Target: Lactococcin 972 family bacteriocin, from Actinomycetaceae (the sequence may be one domain of it).

Target sequence: MAVVLSLGAGGSALAAVQYPAEGGTWEYGKKGVGIAFSYYTVDKSHGSSITRNGNVQAKSIKTAAGKKSIAEKQGAAWTGYRYHYRLY

Starting binder sequence: MFDKEAALKQLDNSDAGTFAVSILDEKGEEIGMVDSSRETAKEFVENAAENPEAKYYIILPASS

The predicted pose of the binder on its target:
């Protein structure tokens, strides 16, 4: 059973680091020239993703404990996204 | 399991700067996808190879 947890950052945040109550380190936002990312590392099976207007733009594969899950989208610098992390 | 070495070789053999990479399960459903640089795409592929549900990959070179 998967638990999907999301933090919808309004607008285009540059980059943020958060430490979810469920554990681990969640990094998300924009980097470089228009690269959107959502990276999550935690000691259980997990994932991360990026959406735009409710549509998936990038989705990590189900990722093993201790490894960084990777969701990344190359694209427009002005595009607003929402960022998510997930535990399984 | 999908062929990790073939996927990594395909990424290395392309002159493209960015790649659209999809990972599919045995039913052909997409279980992961990124649009990223070669280096990030390779890391994504390495992670996918550790997931026993990952059966197929699609790599499309994309304009940066």
């Amino acid at each position: 059973m998967a638990v999907v947890l999301s933090l919808g950052a309004g607008g285009s945040a540059l980059a943020a680091v958060q430490y979810p109550a469920e554990g681990g380190t969640w990094e998300y936002g924009k980097k470089g020239v228009g690269i959107a990312f959502s990276y999550y590392t935690v000691d259980k099976s997990h994932g991360s993703s990026i959406t735009r207007n409710g549509n998936v733009q990038a989705k990590s594969i189900k990722t093993a404990a201790g490894k960084k899950s990777i969701a990344e989208k190359q694209g427009a610098a002005w595009t607003g996204y929402r960022y998510h992390y997930r535990l399984y | 399991m999908f062929d990790k070495e073939a996927a990594l070789k395909q990424l290395d053999n392309s002159d493209a700067g960015t790649f659209a990479v999809s990972i599919l399960d045995e039913k052909g459903e997409e279980i992961g996808m990124v649009d990223s640089s070669r280096e990030t795409a390779k890391e994504f592929v390495e992670n996918a190879a550790e997931n026993p549900e990952a059966k197929y990959y699609i790599i499309l070179p994309a304009s940066s």

Everything below, structures and binding effects alike, is computed rather than measured: plausible, but only prediction.

### Design 1: T18R and M33I

The baseline here is the starting binder. Its Thr18, in a loop, rests against target Gln74. Its Met33, on the second strand, covers target Gln57 and Ala58 and shares a backbone-to-backbone hydrogen bond with target Lys59.

With T18R and M33I in place, the target is predicted to be engaged about as well as by the baseline, which stays as it is. Arg18 still reaches Gln74. Ile33 keeps Ala58 and the backbone bond but gives up Gln57. Ile is still greasy, which probably explains why the swap is tolerated.

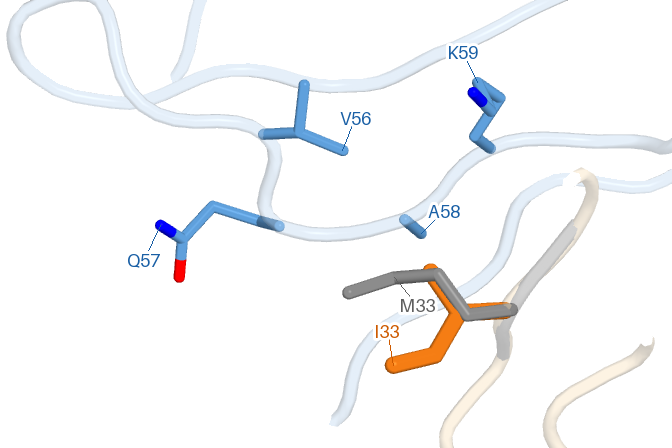
Close-up of M33I, with the old side chain in gray, the new one in orange and target residues Val56, Gln57, Ala58 and Lys59 in blue. The close-ups each come from a single predicted structure, whose polar contacts are dashed; only those that persist from model to model count as bonds in the text.

### Design 2: I31Q, S36L and N51Y

Binder Ile31 and Ser36 are both on the second strand, the first against target Ile61 and the second against target Glu72. Asn51, in a loop, touches Ile61 and uses its side chain to hydrogen-bond the backbone of target Lys62.

Introducing I31Q, S36L and N51Y is expected to lower binding to the target by a wide margin, so the baseline stands. The model can't place this binder reliably, so there are no new contacts to read. One plausible contributor is Gln31, which puts a polar group where a greasy one met Ile61, but three edits came together.

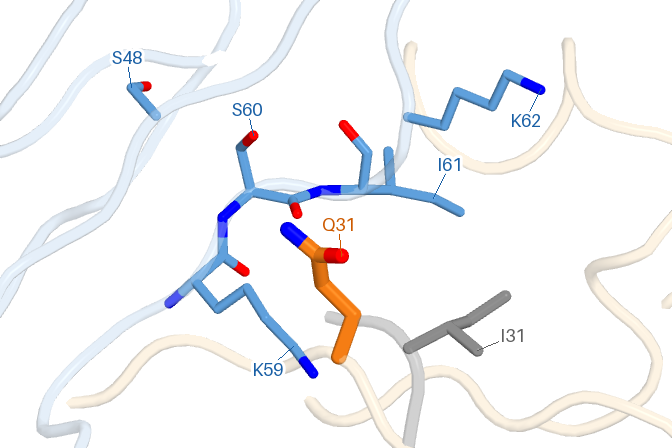
I31Q laid onto the earlier design's pose, near target Ser48, Lys59, Ser60, Ile61 and Lys62.

### Design 3: I31V and S36W

The same two strand positions change again. Ile31 still starts against target Ile61, and Ser36 against target Glu72.

My guess, going by the model, is that I31V with S36W weakens binding severely. The baseline is kept. Again there is no dependable pose. Val is only slightly smaller than Ile, while Trp is far larger than Ser, so the bulk at 36 is the likelier problem, though nothing here separates the two.

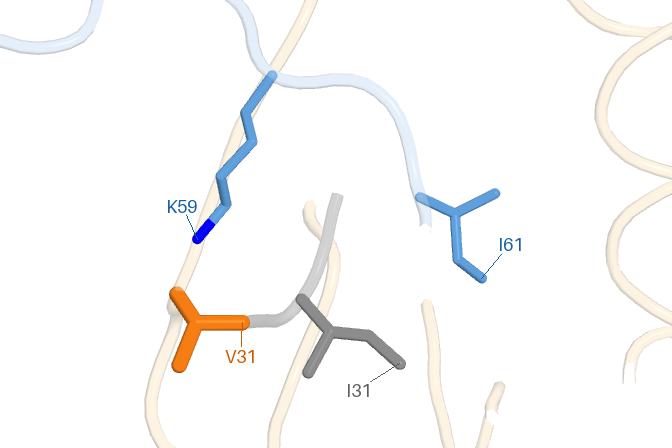
I31V laid onto the earlier design's pose, near target Lys59 and Ile61.

### Design 4: G32S, V34F and F44L

Binder Gly32 sits mid-strand with only marginal contact to target Lys59, Ser60 and Ile61. Val34, two residues on, lies against target Ile70 and Ala71. Phe44, on the second helix, covers target Ser60.

Binding is evaluated in the model for G32S, V34F and F44L, and the trio hurts it badly. The baseline doesn't move. The placement is too uncertain to give contacts. Phe34 may simply be too big for the space Val filled, but the other two edits could share the blame.

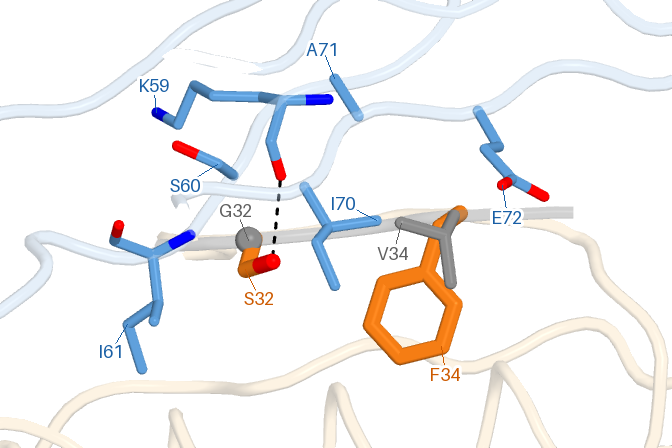
Close-up of G32S and V34F, with target Lys59, Ser60, Ile61, Ile70, Ala71 and Glu72.

### Design 5: E30D, I31F and V34A

Binder Glu30 is in the loop leading into the second strand, and its backbone hydrogen-bonds target Lys59. Ile31 meets target Ile61, and Val34 meets target Ile70 and Ala71.

With E30D, I31F and V34A in place, the target is predicted to be engaged far worse than by the baseline, which is retained. No trustworthy pose comes out. Phe31 adds bulk while Ala34 removes greasy surface, so the fit to the target may suffer at both points.

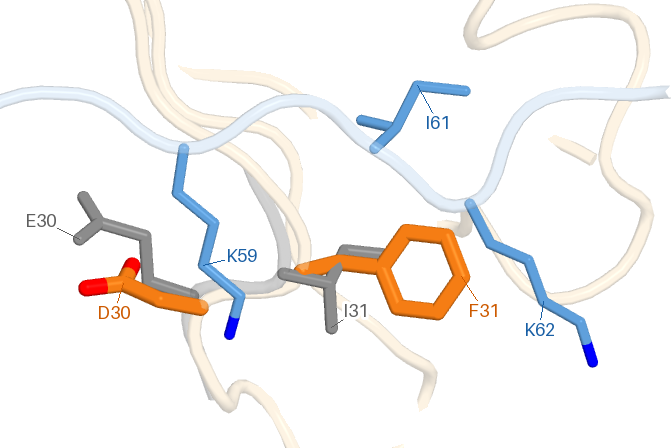
Close-up of I31F and E30D, with target Lys59, Ile61 and Lys62.

### Design 6: E50R and A54P

Binder Glu50, on the second helix, forms a salt bridge with target Lys67. Ala54, in the loop after that helix, has no steady contact with the target.

Introducing E50R and A54P is expected to lower binding drastically, and the baseline remains. The binder shifts in the model, Arg50 finds no steady partner, and Ile31, Met33 and Val34 lose contacts with Ile61, Gln57 and Ile70. The likely reason is charge: Arg and Lys67 are both positive. Pro54 may contribute too.

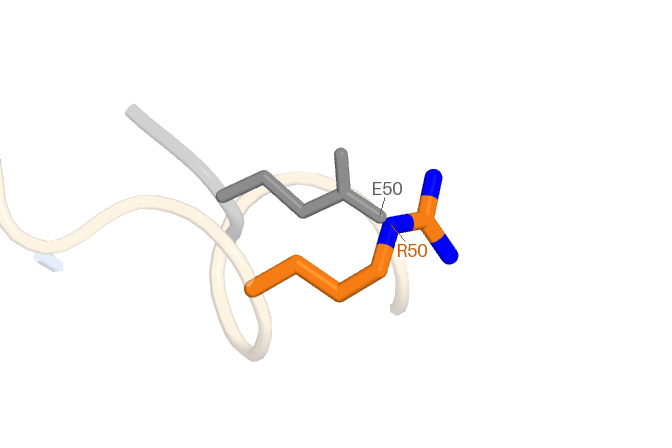
Close-up of E50R, the old binder laid onto the new pose, with no target residue close enough to be drawn.

### Design 7: T40N, A48M and N51W

All three positions are in or just after the second helix. Binder Thr40 rests against target Glu72, Ala48 against target Ile61, and Asn51 touches Ile61 while its side chain bonds the backbone of Lys62.

My guess from the prediction is that T40N, A48M and N51W together weaken binding greatly, so the baseline stays put. The new contacts can't be resolved. Met48 and Trp51 are both much larger than what they replace, and crowding near Ile61 is a reasonable suspicion.

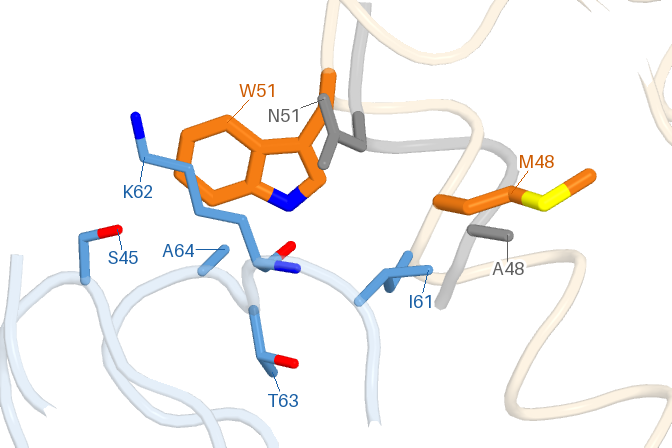
Close-up of N51W and A48M, with target Ser45, Ile61, Lys62, Thr63 and Ala64.

### Design 8: D35E and N51S

Binder Asp35, on the second strand, makes a salt bridge with target Lys73, lies against Lys73 and Gln74, and pairs through its backbone with Glu72 and Gln74. Asn51 has the Ile61 and Lys62 contacts already described.

Binding is evaluated computationally for D35E and N51S, and the pair helps it plainly. Both edits carry forward into a new baseline. Glu35 keeps the salt bridge and the Glu72 pairing but loses the backbone bond to Gln74. Ser51 has only slight contact with Ile61 and Lys62, and Thr40 loosens from Glu72. With fewer contacts overall, the list doesn't explain the gain, and neither edit can claim it alone.

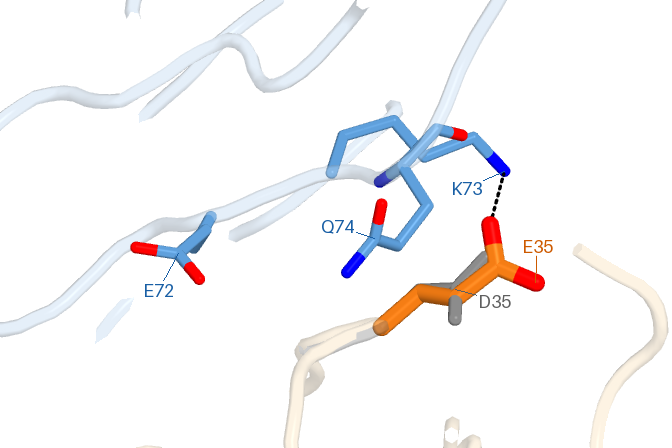
Close-up of D35E, with target Glu72, Lys73 and Gln74.

### Design 9: I23A, G32R and E50R

Binder Ile23, on the first strand, presses on target Ile61. Gly32 is still only marginally in contact, and Glu50 both lies against target Lys67 and salt-bridges it.

With I23A, G32R and E50R in place, the target is predicted to be engaged far worse than by the baseline, which is unchanged. The pose is unreliable. Arg50 again sets positive against positive at Lys67, as in design 6, though Ala23 also gives up greasy surface.

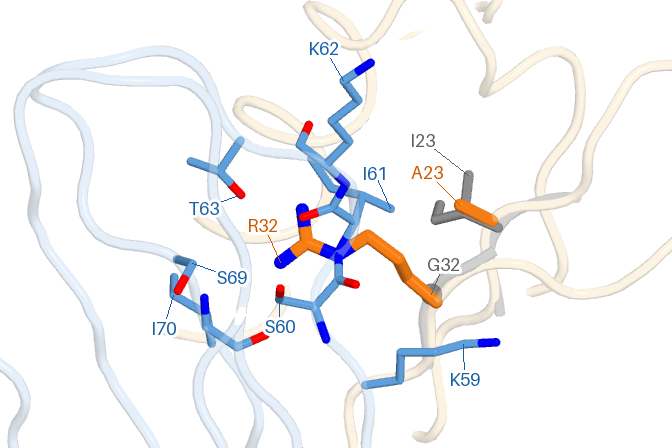
G32R and I23A laid onto the earlier design's pose, near target Lys59, Ser60, Ile61, Lys62, Thr63, Ser69 and Ile70.

### Design 10: M33V, T40I and Y57H

Binder Met33 covers target Gln57 and Ala58. Thr40 now has only faint contact with target Ile70 and Glu72. Tyr57, on the third strand, has no steady contact.

Introducing M33V, T40I and Y57H should leave binding to the target intact, according to the prediction, and the baseline holds. Val33 keeps Ala58 and the backbone bond to Lys59 while dropping Gln57, just as Ile33 did. Ile40 settles against Glu72. A smaller greasy residue at 33 again looks acceptable.

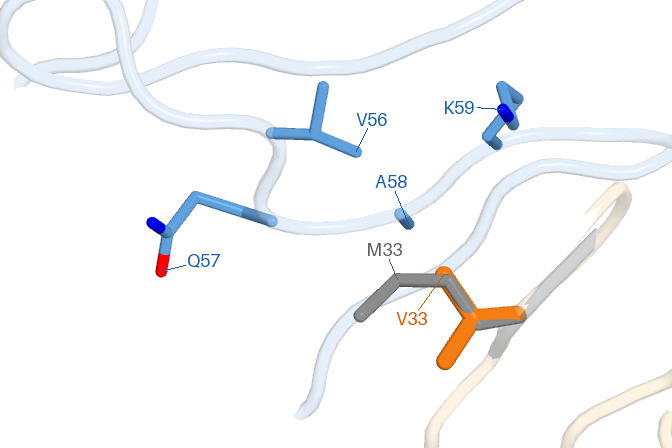
Close-up of M33V, with target Val56, Gln57, Ala58 and Lys59.

### Design 11: M33W, V34H and S36Y

These edits fall on one strand. Binder Met33 sits over target Gln57 and Ala58, Val34 against target Ile70 and Ala71, and Ser36 against target Glu72.

My guess, based on the model, is that M33W, V34H and S36Y weaken binding heavily. The baseline survives. No contacts can be assigned with confidence. His34 is more polar than Val beside Ile70 and Ala71, and two large aromatics arrive close by, so several causes are possible.

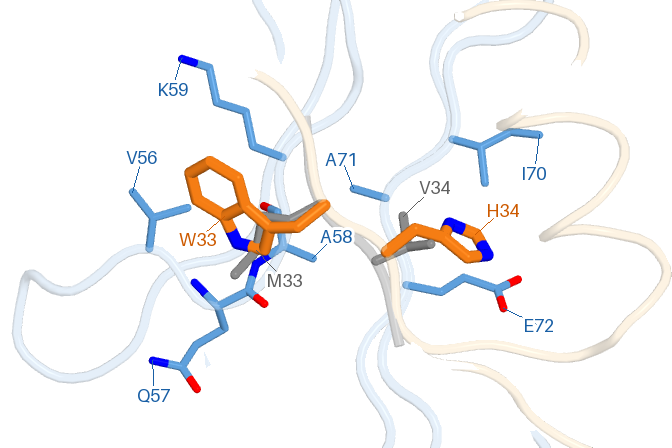
Close-up of M33W and V34H, with target Val56, Gln57, Ala58, Lys59, Ile70, Ala71 and Glu72.

### Design 12: E30V, E35D and S36G

Binder Glu30 holds target Lys59 through its backbone. Glu35 salt-bridges target Lys73, and E35D returns that position to its original residue. Ser36 lies against target Glu72.

Binding is evaluated in the model for E30V, E35D and S36G, and it comes out plainly worse. The baseline stays. Asp35 retains the salt bridge and regains the backbone bond to Gln74, and Thr40 picks up Glu72. Against that, Val30 and Gly36 have only weak contact, and Val34 lets go of Ala71. Gly36 has no side chain to offer Glu72, which may matter, but the edits aren't separated.

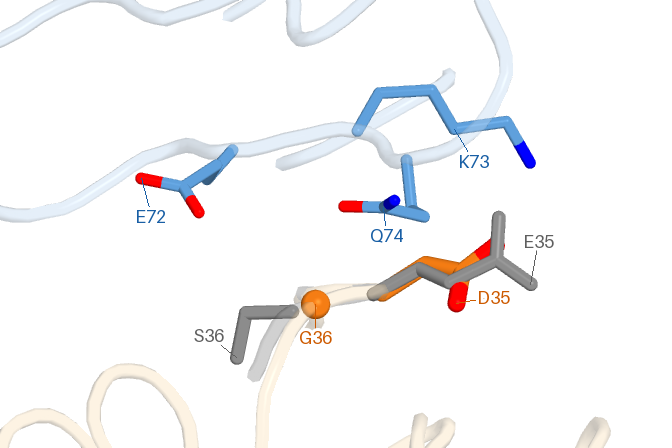
Close-up of E35D and S36G, with target Glu72, Lys73 and Gln74.

### Design 13: M33F, E35D and T40A

Binder Met33 and Glu35 start with the contacts given above, and Thr40 is only faintly in touch with target Ile70 and Glu72.

With M33F, E35D and T40A in place, the target is predicted to be engaged far worse than by the baseline, which stays. Oddly, Phe33 touches more of the target: Val56, Gln57, Ala58 and Lys59. Asp35 keeps its salt bridge, and Ala40 reaches Glu72. The losses are Glu30's backbone bond to Lys59 and Val34's contact with Ala71. These contacts don't account for so large a drop.

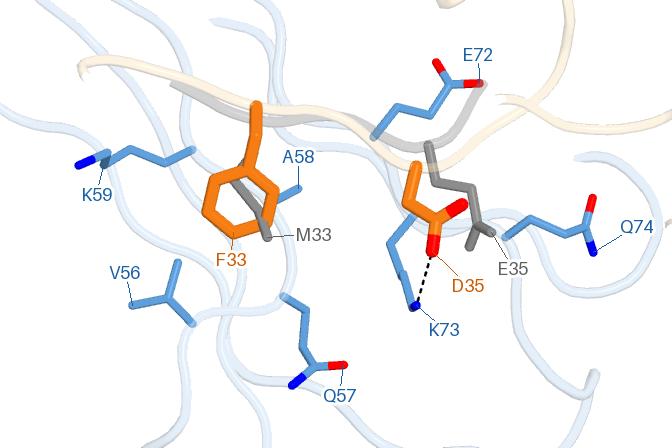
Close-up of M33F and E35D, with target Val56, Gln57, Ala58, Lys59, Glu72, Lys73 and Gln74.

### Design 14: E35N, E43Y and A48I

Binder Glu35 pairs with target Lys73. On the second helix, Glu43 lies against target Ile70 and Ala48 against target Ile61.

Introducing E35N, E43Y and A48I is expected to lower binding very substantially, leaving the baseline in place. The pose isn't dependable. Asn35 carries no charge, so it can't replace the salt bridge to Lys73. The two larger helix residues may add to the trouble.

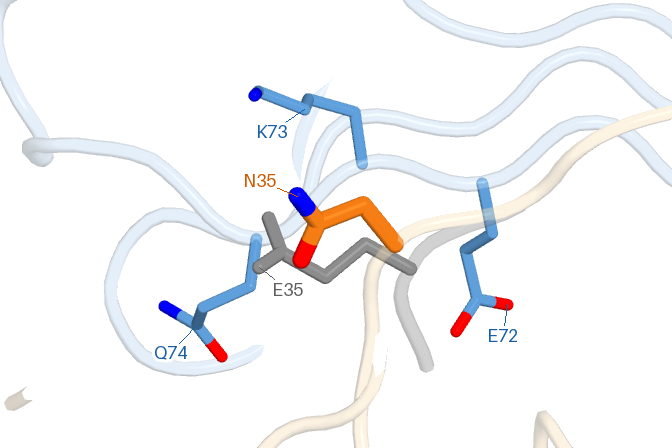
Close-up of E35N, with target Glu72, Lys73 and Gln74.

### Design 15: I31L, E43D and E53Q

In the current baseline, binder Ile31 makes only light contact with target Lys59, Ser60 and Ile61. Glu43 lies against target Ile70, and Glu53, in a loop, just reaches target Lys62.

My guess from the computed result is that I31L, E43D and E53Q leave binding unchanged, so nothing carries forward. Leu31 makes the same light contacts, Asp43 backs off Ile70, and Gln53 loses Lys62. Phe44 gains Ser60, while Glu30's backbone bond to Lys59 goes. Leu and Ile are alike in size and greasiness, which fits the result.

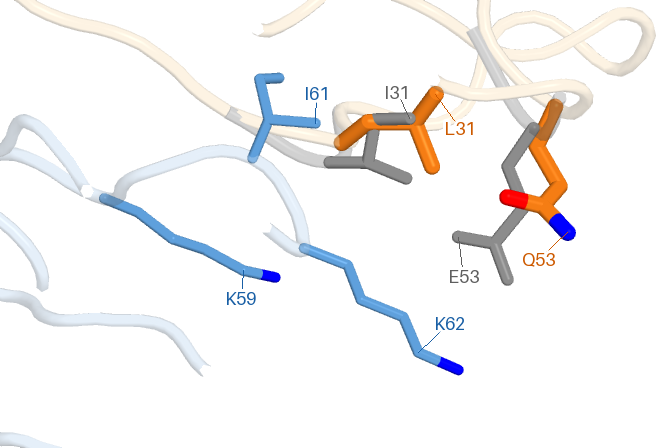
Close-up of I31L and E53Q, with target Lys59, Ile61 and Lys62.

### Design 16: E30Q, E43D and F44Y

Binder Glu30 bonds target Lys59 through its backbone, Glu43 lies against target Ile70, and Phe44 lightly touches target Lys59, Ser60, Ile61 and Ile70.

Binding is evaluated computationally for E30Q, E43D and F44Y, which together neither help nor hurt it. The baseline is kept. Gln30 loses steady contact and Asp43 retreats from Ile70, but Tyr44's side chain hydrogen-bonds the backbone of Lys59, and its ring rests against Ser60 and Ile70. Tyr stays aromatic and adds a polar group, so it may offset the losses.

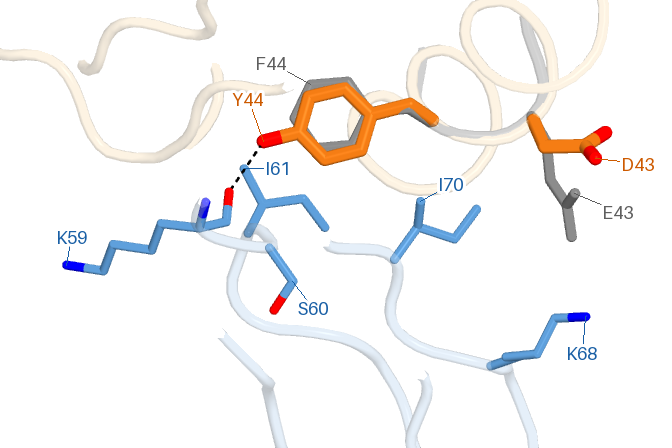
Close-up of F44Y and E43D, with target Lys59, Ser60, Ile61, Lys68 and Ile70.

### Design 17: M33N, E35M and E53Y

Binder Met33 covers target Gln57 and Ala58, Glu35 salt-bridges target Lys73, and Glu53 grazes target Lys62.

With M33N, E35M and E53Y in place, the target is predicted to be engaged worse than by the baseline, which remains. Asn33's side chain gains hydrogen bonds to the backbones of Gln57 and Lys59, and Thr18 and Ser36 gain bonds to Gln74 and Glu72. Met35, however, keeps only backbone pairing. It has no charge for Lys73, a likely part of the cost.

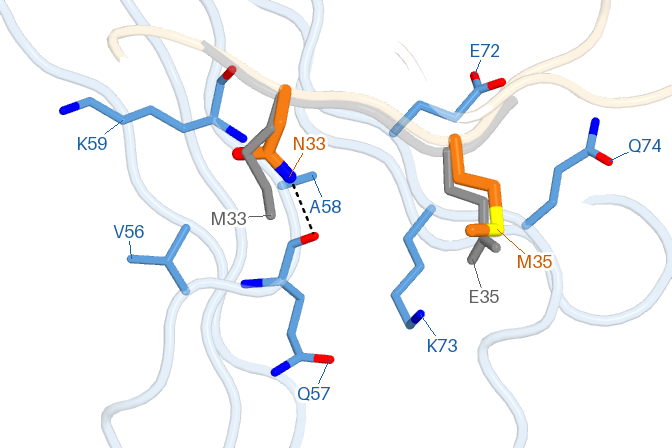
Close-up of M33N and E35M, with target Val56, Gln57, Ala58, Lys59, Glu72, Lys73 and Gln74.

### Design 18: T40S, F44Y and N47T

Binder Thr40 and Phe44 make only light contacts. Asn47, on the same helix, uses its side chain to hydrogen-bond the backbone of target Lys68.

Introducing T40S, F44Y and N47T is expected to lower binding, and the baseline stays. Ser40 bonds Glu72 and Tyr44 again bonds the backbone of Lys59, but Thr47 loses the Lys68 bond and Val34 loses Ile70. Since F44Y was tolerated in design 16, N47T is a reasonable suspect, with T40S not ruled out.

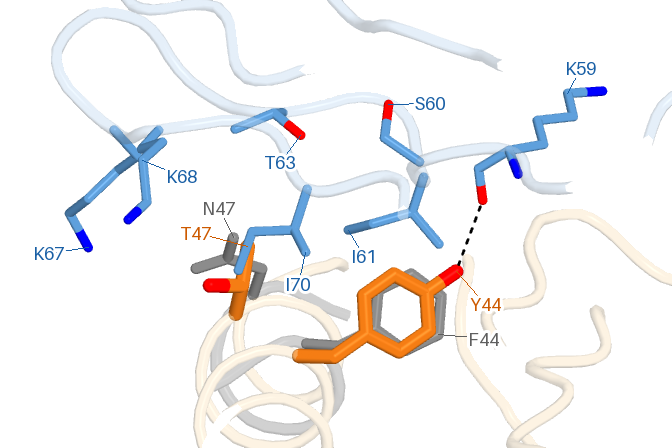
Close-up of F44Y and N47T, with target Lys59, Ser60, Ile61, Thr63, Lys67, Lys68 and Ile70.

### Design 19: G32A, E43Q and K55H

Binder Gly32 has marginal contact with target Lys59, Ser60 and Ile61. Glu43 lies against target Ile70, and Lys55, on the third strand, has no steady contact.

My guess, on the model's evidence, is that G32A, E43Q and K55H strengthen binding plainly. All three carry forward. Ala32 now sits against Ser60 and Ile61, and Ser51 also reaches Ile61. Met33 trades Gln57 for Val56 and Lys59. Gln43 loosens from Ile70, His55 stays out of contact, and Glu30's backbone bond is lost. Ala's small greasy side chain plausibly helps, though the edits weren't tested apart.

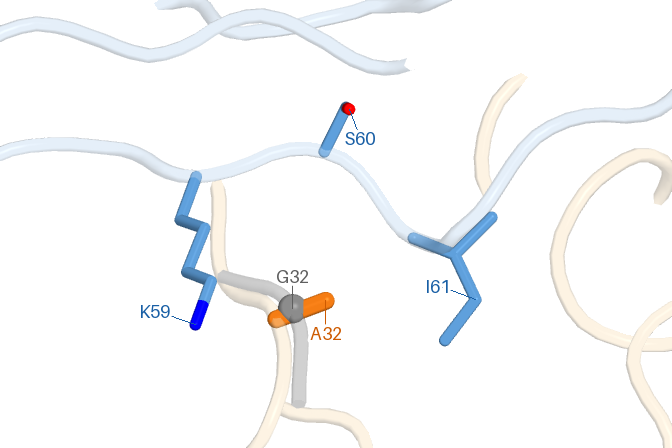
Close-up of G32A, with target Lys59, Ser60 and Ile61.

### The best design and what this target wants

Design 19 finishes as the overall best, predicted to bind far better than the starting binder. It carries G32A, D35E, E43Q, N51S and K55H.

Final binder sequence: MFDKEAALKQLDNSDAGTFAVSILDEKGEEIAMVESSRETAKQFVENAAESPEAHYYIILPASS

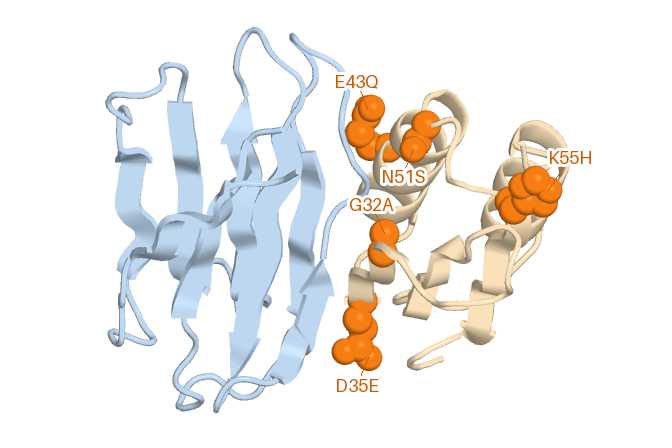
The whole final complex, target pale blue and binder pale orange, with the side chains that differ from the start shown as orange spheres.

The predictions favor a second strand, binder residues 31 to 36, that fits closely and matches charge. Position 31 suits a mid-sized greasy residue: Ile is kept and Leu is tolerated, while Gln, Val and Phe appear only in failing combinations. Ala at 32 is part of the best design, whereas Ser and Arg there sit in poor ones. Position 33 accepts Met, Ile or Val over target Ala58; Trp, Phe and Asn all come with losses. Val34 is best left alone beside target Ile70 and Ala71, since Phe, Ala and His each accompany a large drop.

Position 35 wants an acid facing target Lys73. Glu is favored over Asp, though never in isolation, and the uncharged Asn and Met both appear in weaker designs. Ser36 looks worth keeping: Leu, Trp and Tyr coincide with severe losses, and Gly with a milder one.

On the helix, keep Glu50 opposite target Lys67, because Arg there fails in both combinations tried. Asn47, bonded to the backbone of target Lys68, also seems worth holding. Ala48 is best kept small, and at 51 Ser is favored while Tyr and Trp look risky. Ile23 belongs against target Ile61.

Other places are more forgiving. T18R is tolerated, as is F44Y in one of its two designs, and position 43 accepts Asp or Gln. Glu30's backbone bond to target Lys59 seems dispensable, since the best design lacks it. Above all, avoid positive charge facing Lys67, loss of the acid facing Lys73, and bulky side chains pushed into the middle strand. Most edits were tested in groups, so these are leanings, not rules.